Substitutions in a minibinder against a bacterial DUF3368 domain-containing protein

The target was a bacterial DUF3368 domain-containing protein.

Target sequence: MIVFSNTTPFIALSSIGKLELLPALFDEIYVVDAVVAECAEGGRIIVPDLTRLSWIRVISSEVSEPHPLLLSLGHGEKHTINMAFKMKANYVVLDEKIGRNVAEYLGLVVTGTLGVLLKARQQKLIDSFTACALAMQAQGIRYNMNLLKKLAWHVGETL

Starting minibinder: GRKKREATKRIENELLFFLANLDDEDPKEKKAKKLEKIIKKMKKKGVYSPKAMSLLGTLKYFIFN

In silico complex, binder last:
């Protein structure tokens, strides 16, 4: 299974100390060097050094020119989608709206951070989808509250 | 049987993850077309579980309201 992730899912999962959900669900994650650099730049939320994690596989973005549809995207996002497309990835974990639309147009299967939390709950890796989503919001990650309420209800939780 | 229960779980998950990925800024036509594909699959496989129908109702609400 080949799964790529962009920067934002790493930030969101790191914000609540749940980065280990990714290897538990997918065994290993493919990451382009541009995303490694973006995570290392730092910010309010600290992402662990991805190059030291045994379940991270770093892919060089310099080995191919991006598909023309990707040229308007951010640097890490562009190379993530390009390499996922060329390697025929099974999933791309991606939260940014425009990148999701382009990836879907290219035929990639896209899931976001909320999808990761739902998969983790289904496998009993977390006790509550709602608790994790709200903890991320407390760290500044934005979600539609009506959507969260409906998702919570459908998985047997209360928001 | 077993194959029907597995198809039901797959469709329920497909609906749930579609809801989780729903983008307010996507055109209604795009969202409706994606939902129609799932509805055709439900009809073909005869999947009408209470959970699937509840998720379908929630998706219709968000897409058409």
């Amino acid at each position: 299974m080949i799964v790529f992730s962009n920067t934002t899912p790493f930030i969101a999962l790191s914000s609540i100390g749940k980065l280990e959900l990714l290897p538990a669900l997918f065994d290993e994650i493919y990451v382009v060097d541009a995303v490694v650099a973006e995570c290392a730049e730092g910010g309010r939320i600290i992402v662990p050094d991805l190059t030291r994690l045994s379940w991270i596989r770093v892919i060089s973005s310099e080995v191919s020119e991006p598909h023309p549809l990707l040229l308007s995207l951010g640097h890490g996002e562009k190379h993530t989608i390009n390499m996922a497309f060329k390697m025929k990835a099974n999933y791309v974990v991606l939260d940014e709206k425009i990148g999701r639309n382009v990836a879907e147009y290219l035929g990639l299967v896209v899931t976001g951070t909320l999808g990761v939390l739902l998969k983790a709950r289904q496998q009993k890796l977390i006790d509550s989808f709602t608790a994790c989503a709200l903890a991320m919001q407390a760290q500044g990650i934005r979600y539609n509250m009506n959507l969260l309420k409906k998702l919570a209800w459908h998985v047997g939780e209360t928001l | 049987g077993r194959k029907k229960r597995e198809a039901t779980k797959r469709i329920e998950n497909e609906l749930l993850f579609f809801l989780a990925n729903l983008d307010d800024e996507d055109p209604k036509e795009k969202k409706a077309k994606k939902l129609e594909k799932i509805i055709k699959k439900m009809k073909k496989k005869g999947v009408y579980s209470p959970k699937a129908m509840s998720l379908l109702g929630t998706l219709k609400y968000f897409i058409f309201n």

All structures here were predicted by computer, and the outcomes were calculated from their interfaces rather than measured.

The first candidate, L19I/A20S/K30Y, outperformed the starting design in silico by a wide margin. In binder helix 1, L19 had rested against target L147 and L151, and A20 against L151. I19 made only light contact, while S20 grazed target T111, L114, G115, L118, L147 and L151. In helix 2, Y30 gave up the lysine's hydrogen bond to target N101 and salt bridge to E104. The binder also shifted, with its N13 leaving target Q122 to hydrogen-bond with Y91 and K119. This new seating may explain the gain, though no substitution could be credited alone. The candidate became the baseline, the design on which further changes were made.

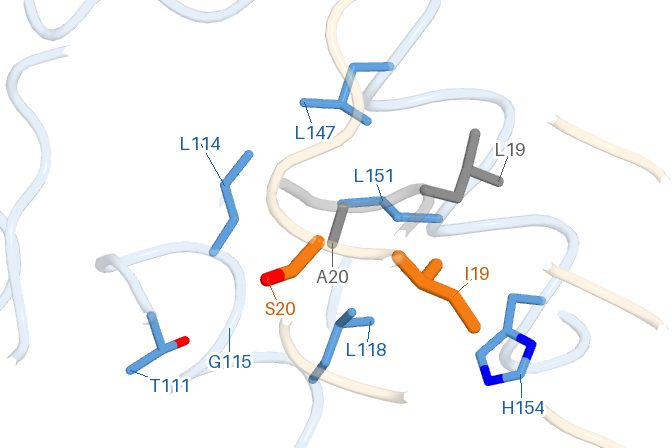
A20S and L19I near target L114, G115, L118 and L151, with old side chains in gray, new ones in orange and target residues in blue. Dashes in these pictures mark polar contacts in a single prediction; a bond that most other predictions lack is treated as absent in the text.

N13M/L16V/F17W, all in helix 1, underperformed that baseline badly in silico. Methionine stayed against target Y91 and K119 but could not make the asparagine's hydrogen bonds. V16 and W17 both lost target K119, although the tryptophan reached F26 and V109 and hydrogen-bonded to T111. The losses around K119 may have outweighed what the larger ring added.

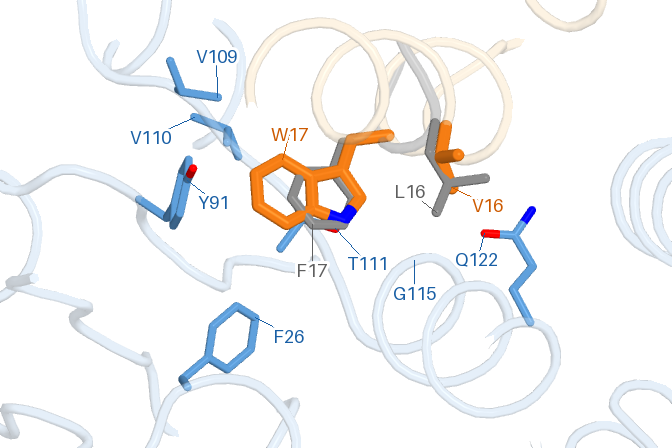
F17W and L16V with target F26, Y91, V109, T111 and Q122.

E14D, also in helix 1, underperformed in silico. Both acids lay against target V109, so the contacts did not explain the result. Aspartate's lower preference for helices is one possibility.

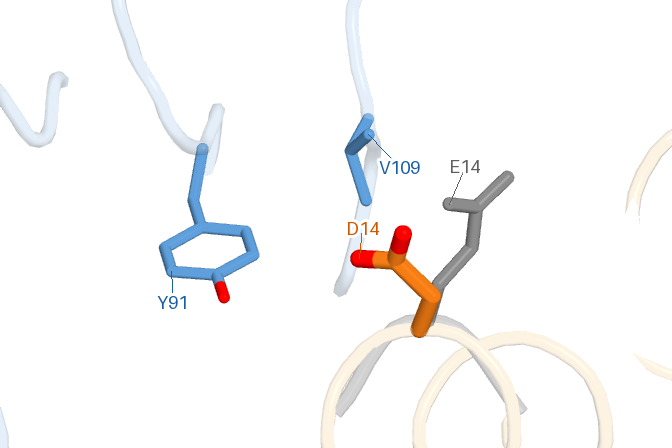
E14D beside target Y91 and V109.

In the loop after helix 1, L22M underperformed the baseline in silico. Leucine and methionine each just brushed target L147, leaving no evident cause at the interface.

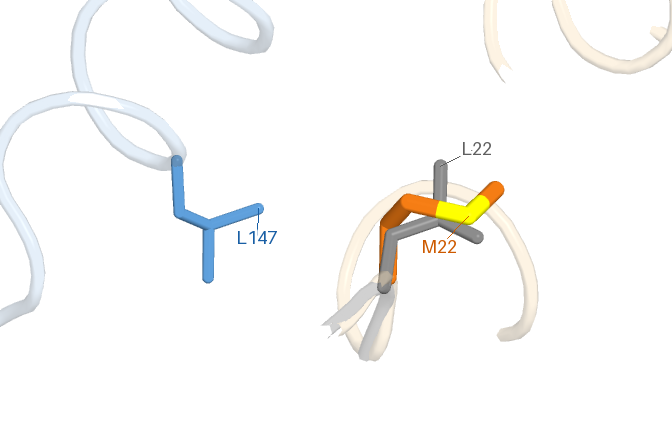
L22M next to target L147.

The helix 3 candidate F62T underperformed in silico. The phenylalanine had leaned on target K150 and W153, whereas threonine kept only K150. A small polar side chain probably could not replace the aromatic contact, even though binder F17 picked up target F26.

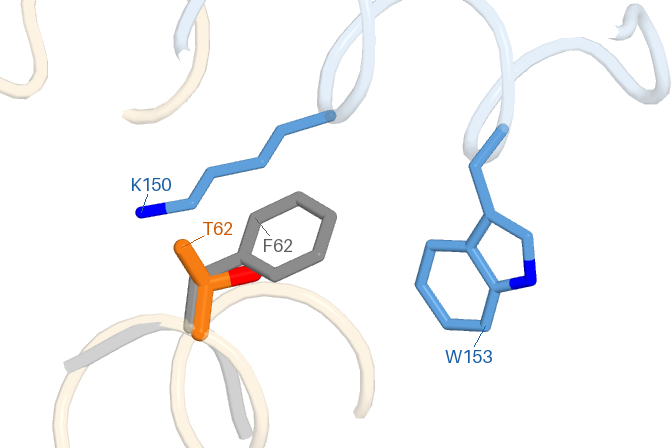
F62T with target K150 and W153.

I19L, which restored the original leucine, outperformed the baseline in silico. Where isoleucine had only skimmed the target, leucine settled against L151 and H154. Binder helix 3 engaged that histidine too, through a contact from L55 and a hydrogen bond from T58. Leucine branches farther from the backbone, which seemingly fitted this surface better, and the result suggested that the first candidate had gained despite L19I. The new baseline carried just A20S/K30Y.

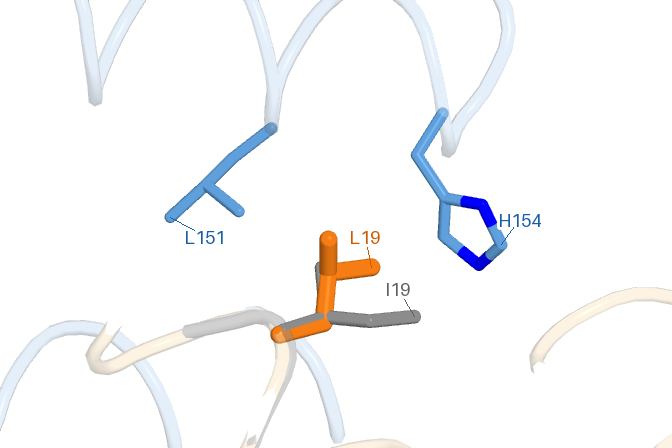
I19L alongside target L151 and H154.

With E14Q/L16V/F17I, the design underperformed in silico. Q14 let go of target V109, and V16 held L118 but no longer reached K119 or Q122. I17 retained target Y91 and T111 while losing F26, G115 and K119. Binder T58 also came away from target H154. The smaller, beta-branched residues probably covered too little surface, though the cost could not be divided among the substitutions.

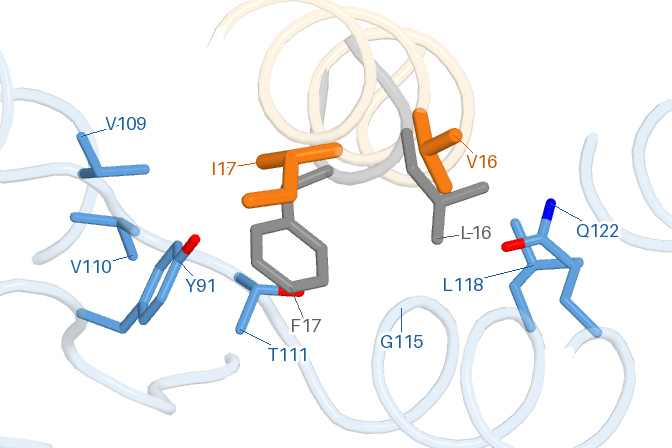
F17I and L16V among target Y91, T111, G115, L118 and Q122.

L16F/D23Y/D24E underperformed heavily in silico. F16 met the same target residues as leucine, but the binder loop changed more. D23 and D24 had formed salt bridges with target K97 and K150, respectively. Y23 instead hydrogen-bonded to target R100 and touched L147, while E24 merely grazed N146. Losing the charge pairs was a plausible cause, although the bulkier F16 may have contributed.

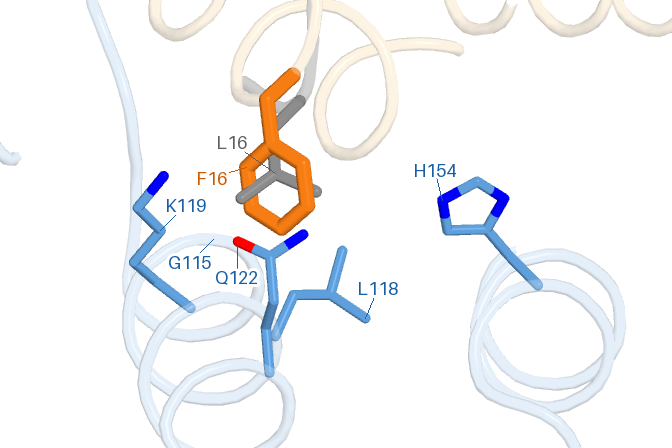
L16F near target L118, K119 and Q122.

Next came L19F/N21D/D26L, which underperformed in silico. F19 added a contact with target K150. D21 gained a salt bridge to target R100 but lacked the asparagine's hydrogen bond to the V110 backbone, and L26, in the loop, gave up a salt bridge to target K97. Binder T58 lost its hold on target H154 as well. The new interactions apparently did not repay those they displaced.

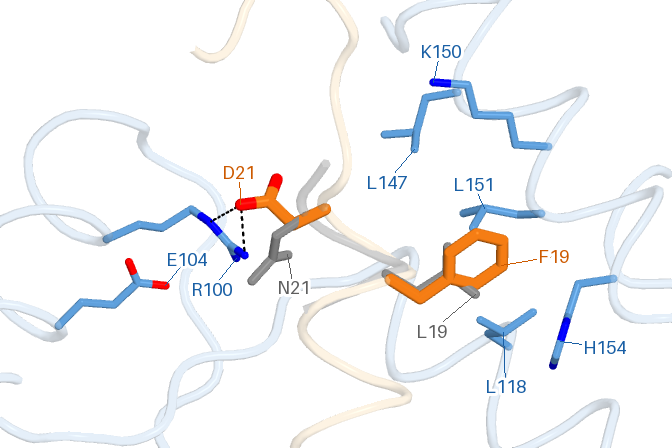
L19F and N21D with target R100, K150, L151 and H154.

R10M/S20A/L55I underperformed the baseline in silico by a large margin. M10 lost the arginine's faint contacts with target N90 and Y91, I55 stayed on H154, and A20 rested on L151. The binder shifted, and its N13 abandoned target Y91 and K119 for Q122, as in the starting design. Since the opposite switch had accompanied A20S, serine at 20 was the likeliest reason for the favored seating, although neither candidate isolated it.

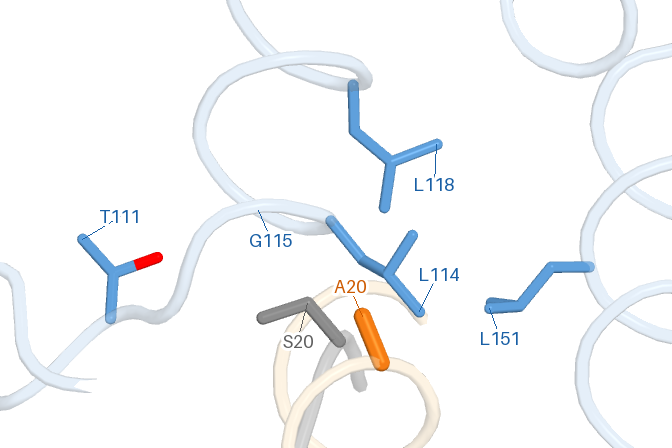
S20A facing target T111, L114, G115, L118 and L151.

On its own, L55M in helix 3 performed about level with the baseline in silico. Methionine lay against target H154 as leucine had, and binder T58 gained a contact with target W153. Either hydrophobic side chain seemed adequate, and the baseline kept leucine.

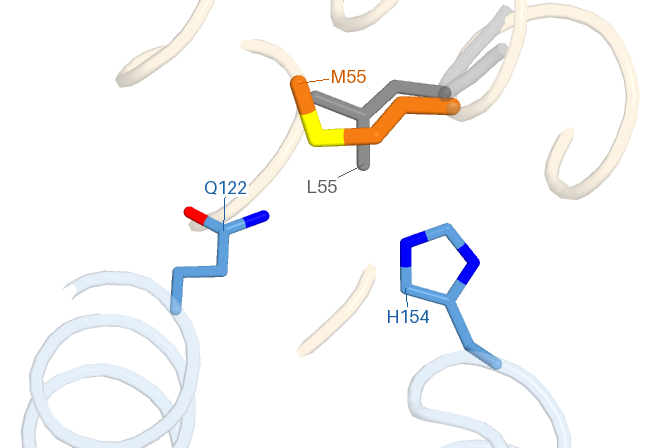
L55M with target Q122 and H154.

The pair S20V/K51Y underperformed in silico. Valine pressed against target L114, G115, L118 and L151, which serine had only brushed, and Y51 in helix 3 made firmer contact with target Q122. Meanwhile, binder F17 lost target G115 and picked up V109 and V110. Extra bulk at 20 may have nudged helix 1 out of place, though the tyrosine could not be ruled out.

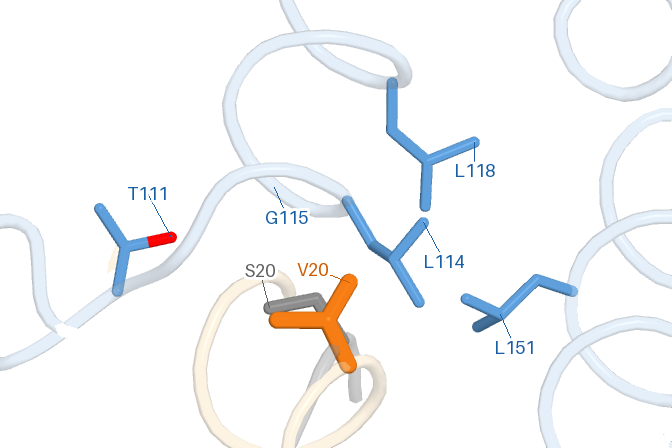
S20V facing target L114, G115, L118 and L151.

F17W/L22I/F62W underperformed the baseline in silico. W17 again hydrogen-bonded to target T111 and lost K119, I22 remained marginal at L147, and W62 exchanged W153 for L151. The hydrogen bonds from binder N21 to the target V110 backbone and from binder T58 to target H154 disappeared. The larger rings may have disturbed their neighbors' fit.

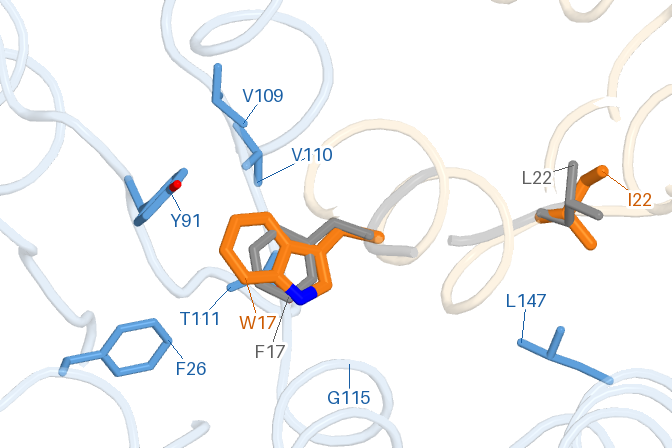
F17W and L22I with target F26, Y91, T111, G115 and L147.

The single substitution S20R underperformed severely in silico. The prediction could not place this binder reliably, so there were no new contacts to interpret. Serine had sat close to target G115 and several leucines, a snug, mostly nonpolar spot that probably had no room for a long, charged side chain.

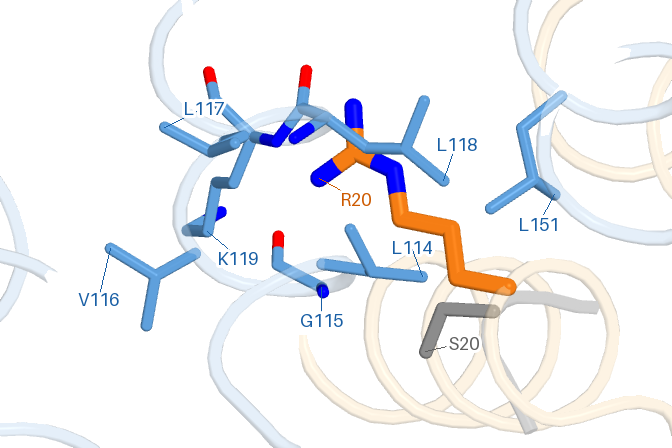
S20R, overlaid on the baseline's pose, near target L114, G115, L118 and L151.

L16P, within helix 1, also underperformed by a wide margin in silico. Proline kept target K119 but lost L118 and Q122. The effects spread, with binder N13 leaving target Y91 and binder L19 leaving target L151. Proline lacks the backbone NH needed for helical hydrogen bonding, so it likely distorted the main binding helix.

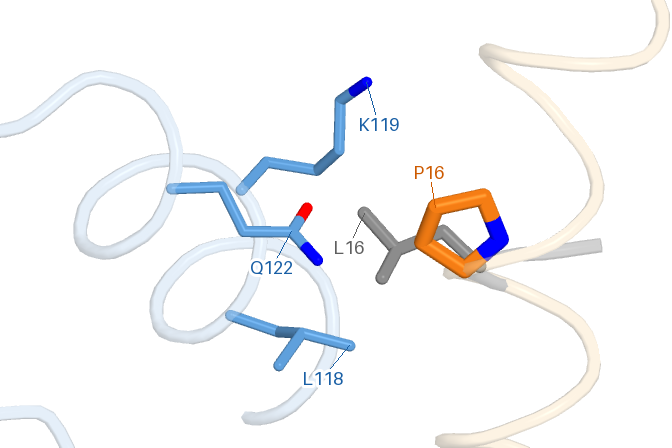
L16P beside target L118, K119 and Q122.

K9E/N13D, one turn apart on helix 1, outperformed the baseline in silico. D13 preserved the hydrogen bond to target Y91 and formed a salt bridge with K119, where asparagine had offered a neutral hydrogen bond. K9 had made no stable contact, and E9 only grazed target Y91. The salt bridge was the most direct explanation, though reversing the charge at 9 could also have helped near the target lysine. Both substitutions joined the baseline.

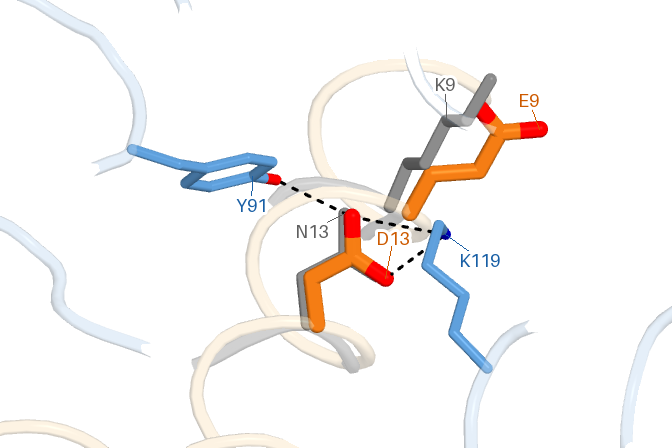
N13D and K9E with target Y91 and K119.

Against that baseline, L16V/D23G/D26E underperformed in silico. V16 kept target L118 but lost K119 and Q122. In the loop, G23 made no lasting contact and E26 only brushed target K97 and N101, so neither preserved its aspartate's salt bridge to K97. Binder E25 paired with that lysine instead, apparently without making up the deficit.

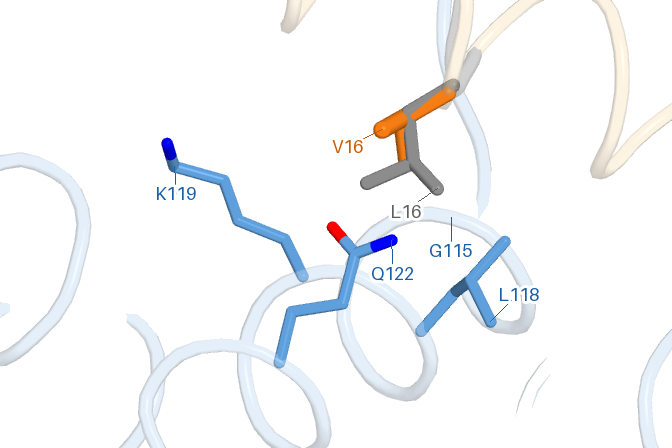
L16V near target G115, L118, K119 and Q122.

The best design overall was therefore K9E/N13D/A20S/K30Y, which far outperformed the start in silico and had a confidently predicted interface.

Final sequence: GRKKREATERIEDELLFFLSNLDDEDPKEYKAKKLEKIIKKMKKKGVYSPKAMSLLGTLKYFIFN

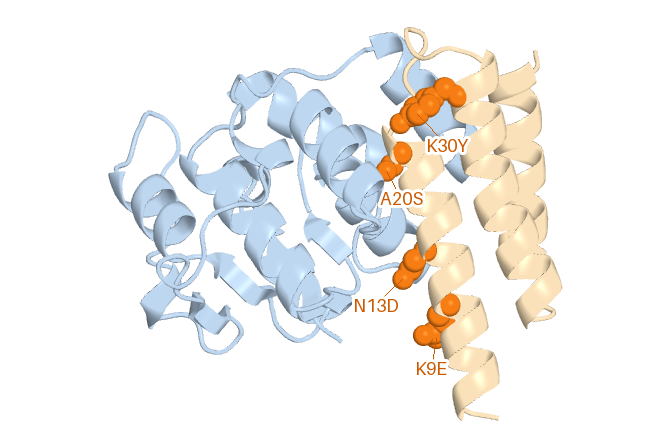
The final complex, with the target in pale blue, the binder in pale orange and side chains that differ from the start as orange spheres.

Against this target, the predictions favored a closely seated helix 1 with medium-sized hydrophobic residues around a small one. Binder L16 covered target L118, K119 and Q122, binder F17 lay across Y91, T111, G115 and K119, and binder L19 met L151 and H154. Serine was preferred at 20, opposite target G115 and the nearby leucines, even though its contacts were light. On helix 3, the predictions accepted leucine or methionine at 55 beside target H154, retained the T58 hydrogen bond to that histidine, and favored phenylalanine at 62 against target K150 and W153.

Around this core, the predictions favored acids facing the target's lysines: binder D13 at K119, D23 and D26 at K97, and D24 at K150. The best model also kept binder E14 on target V109, binder N21 bonded to the target V110 backbone, and binder K34 paired with target E104. Binder E9 and Y30 were carried along without separate evidence of benefit.

The clearest things to avoid for predicted binding were proline at 16 and arginine at 20, followed by aspartate at 14, isoleucine at 19, methionine at 22 and threonine at 62. Valine at 16, tryptophan at 17 and replacement of the loop aspartates recurred in underperforming candidates, but always with other substitutions, so those warnings are less certain.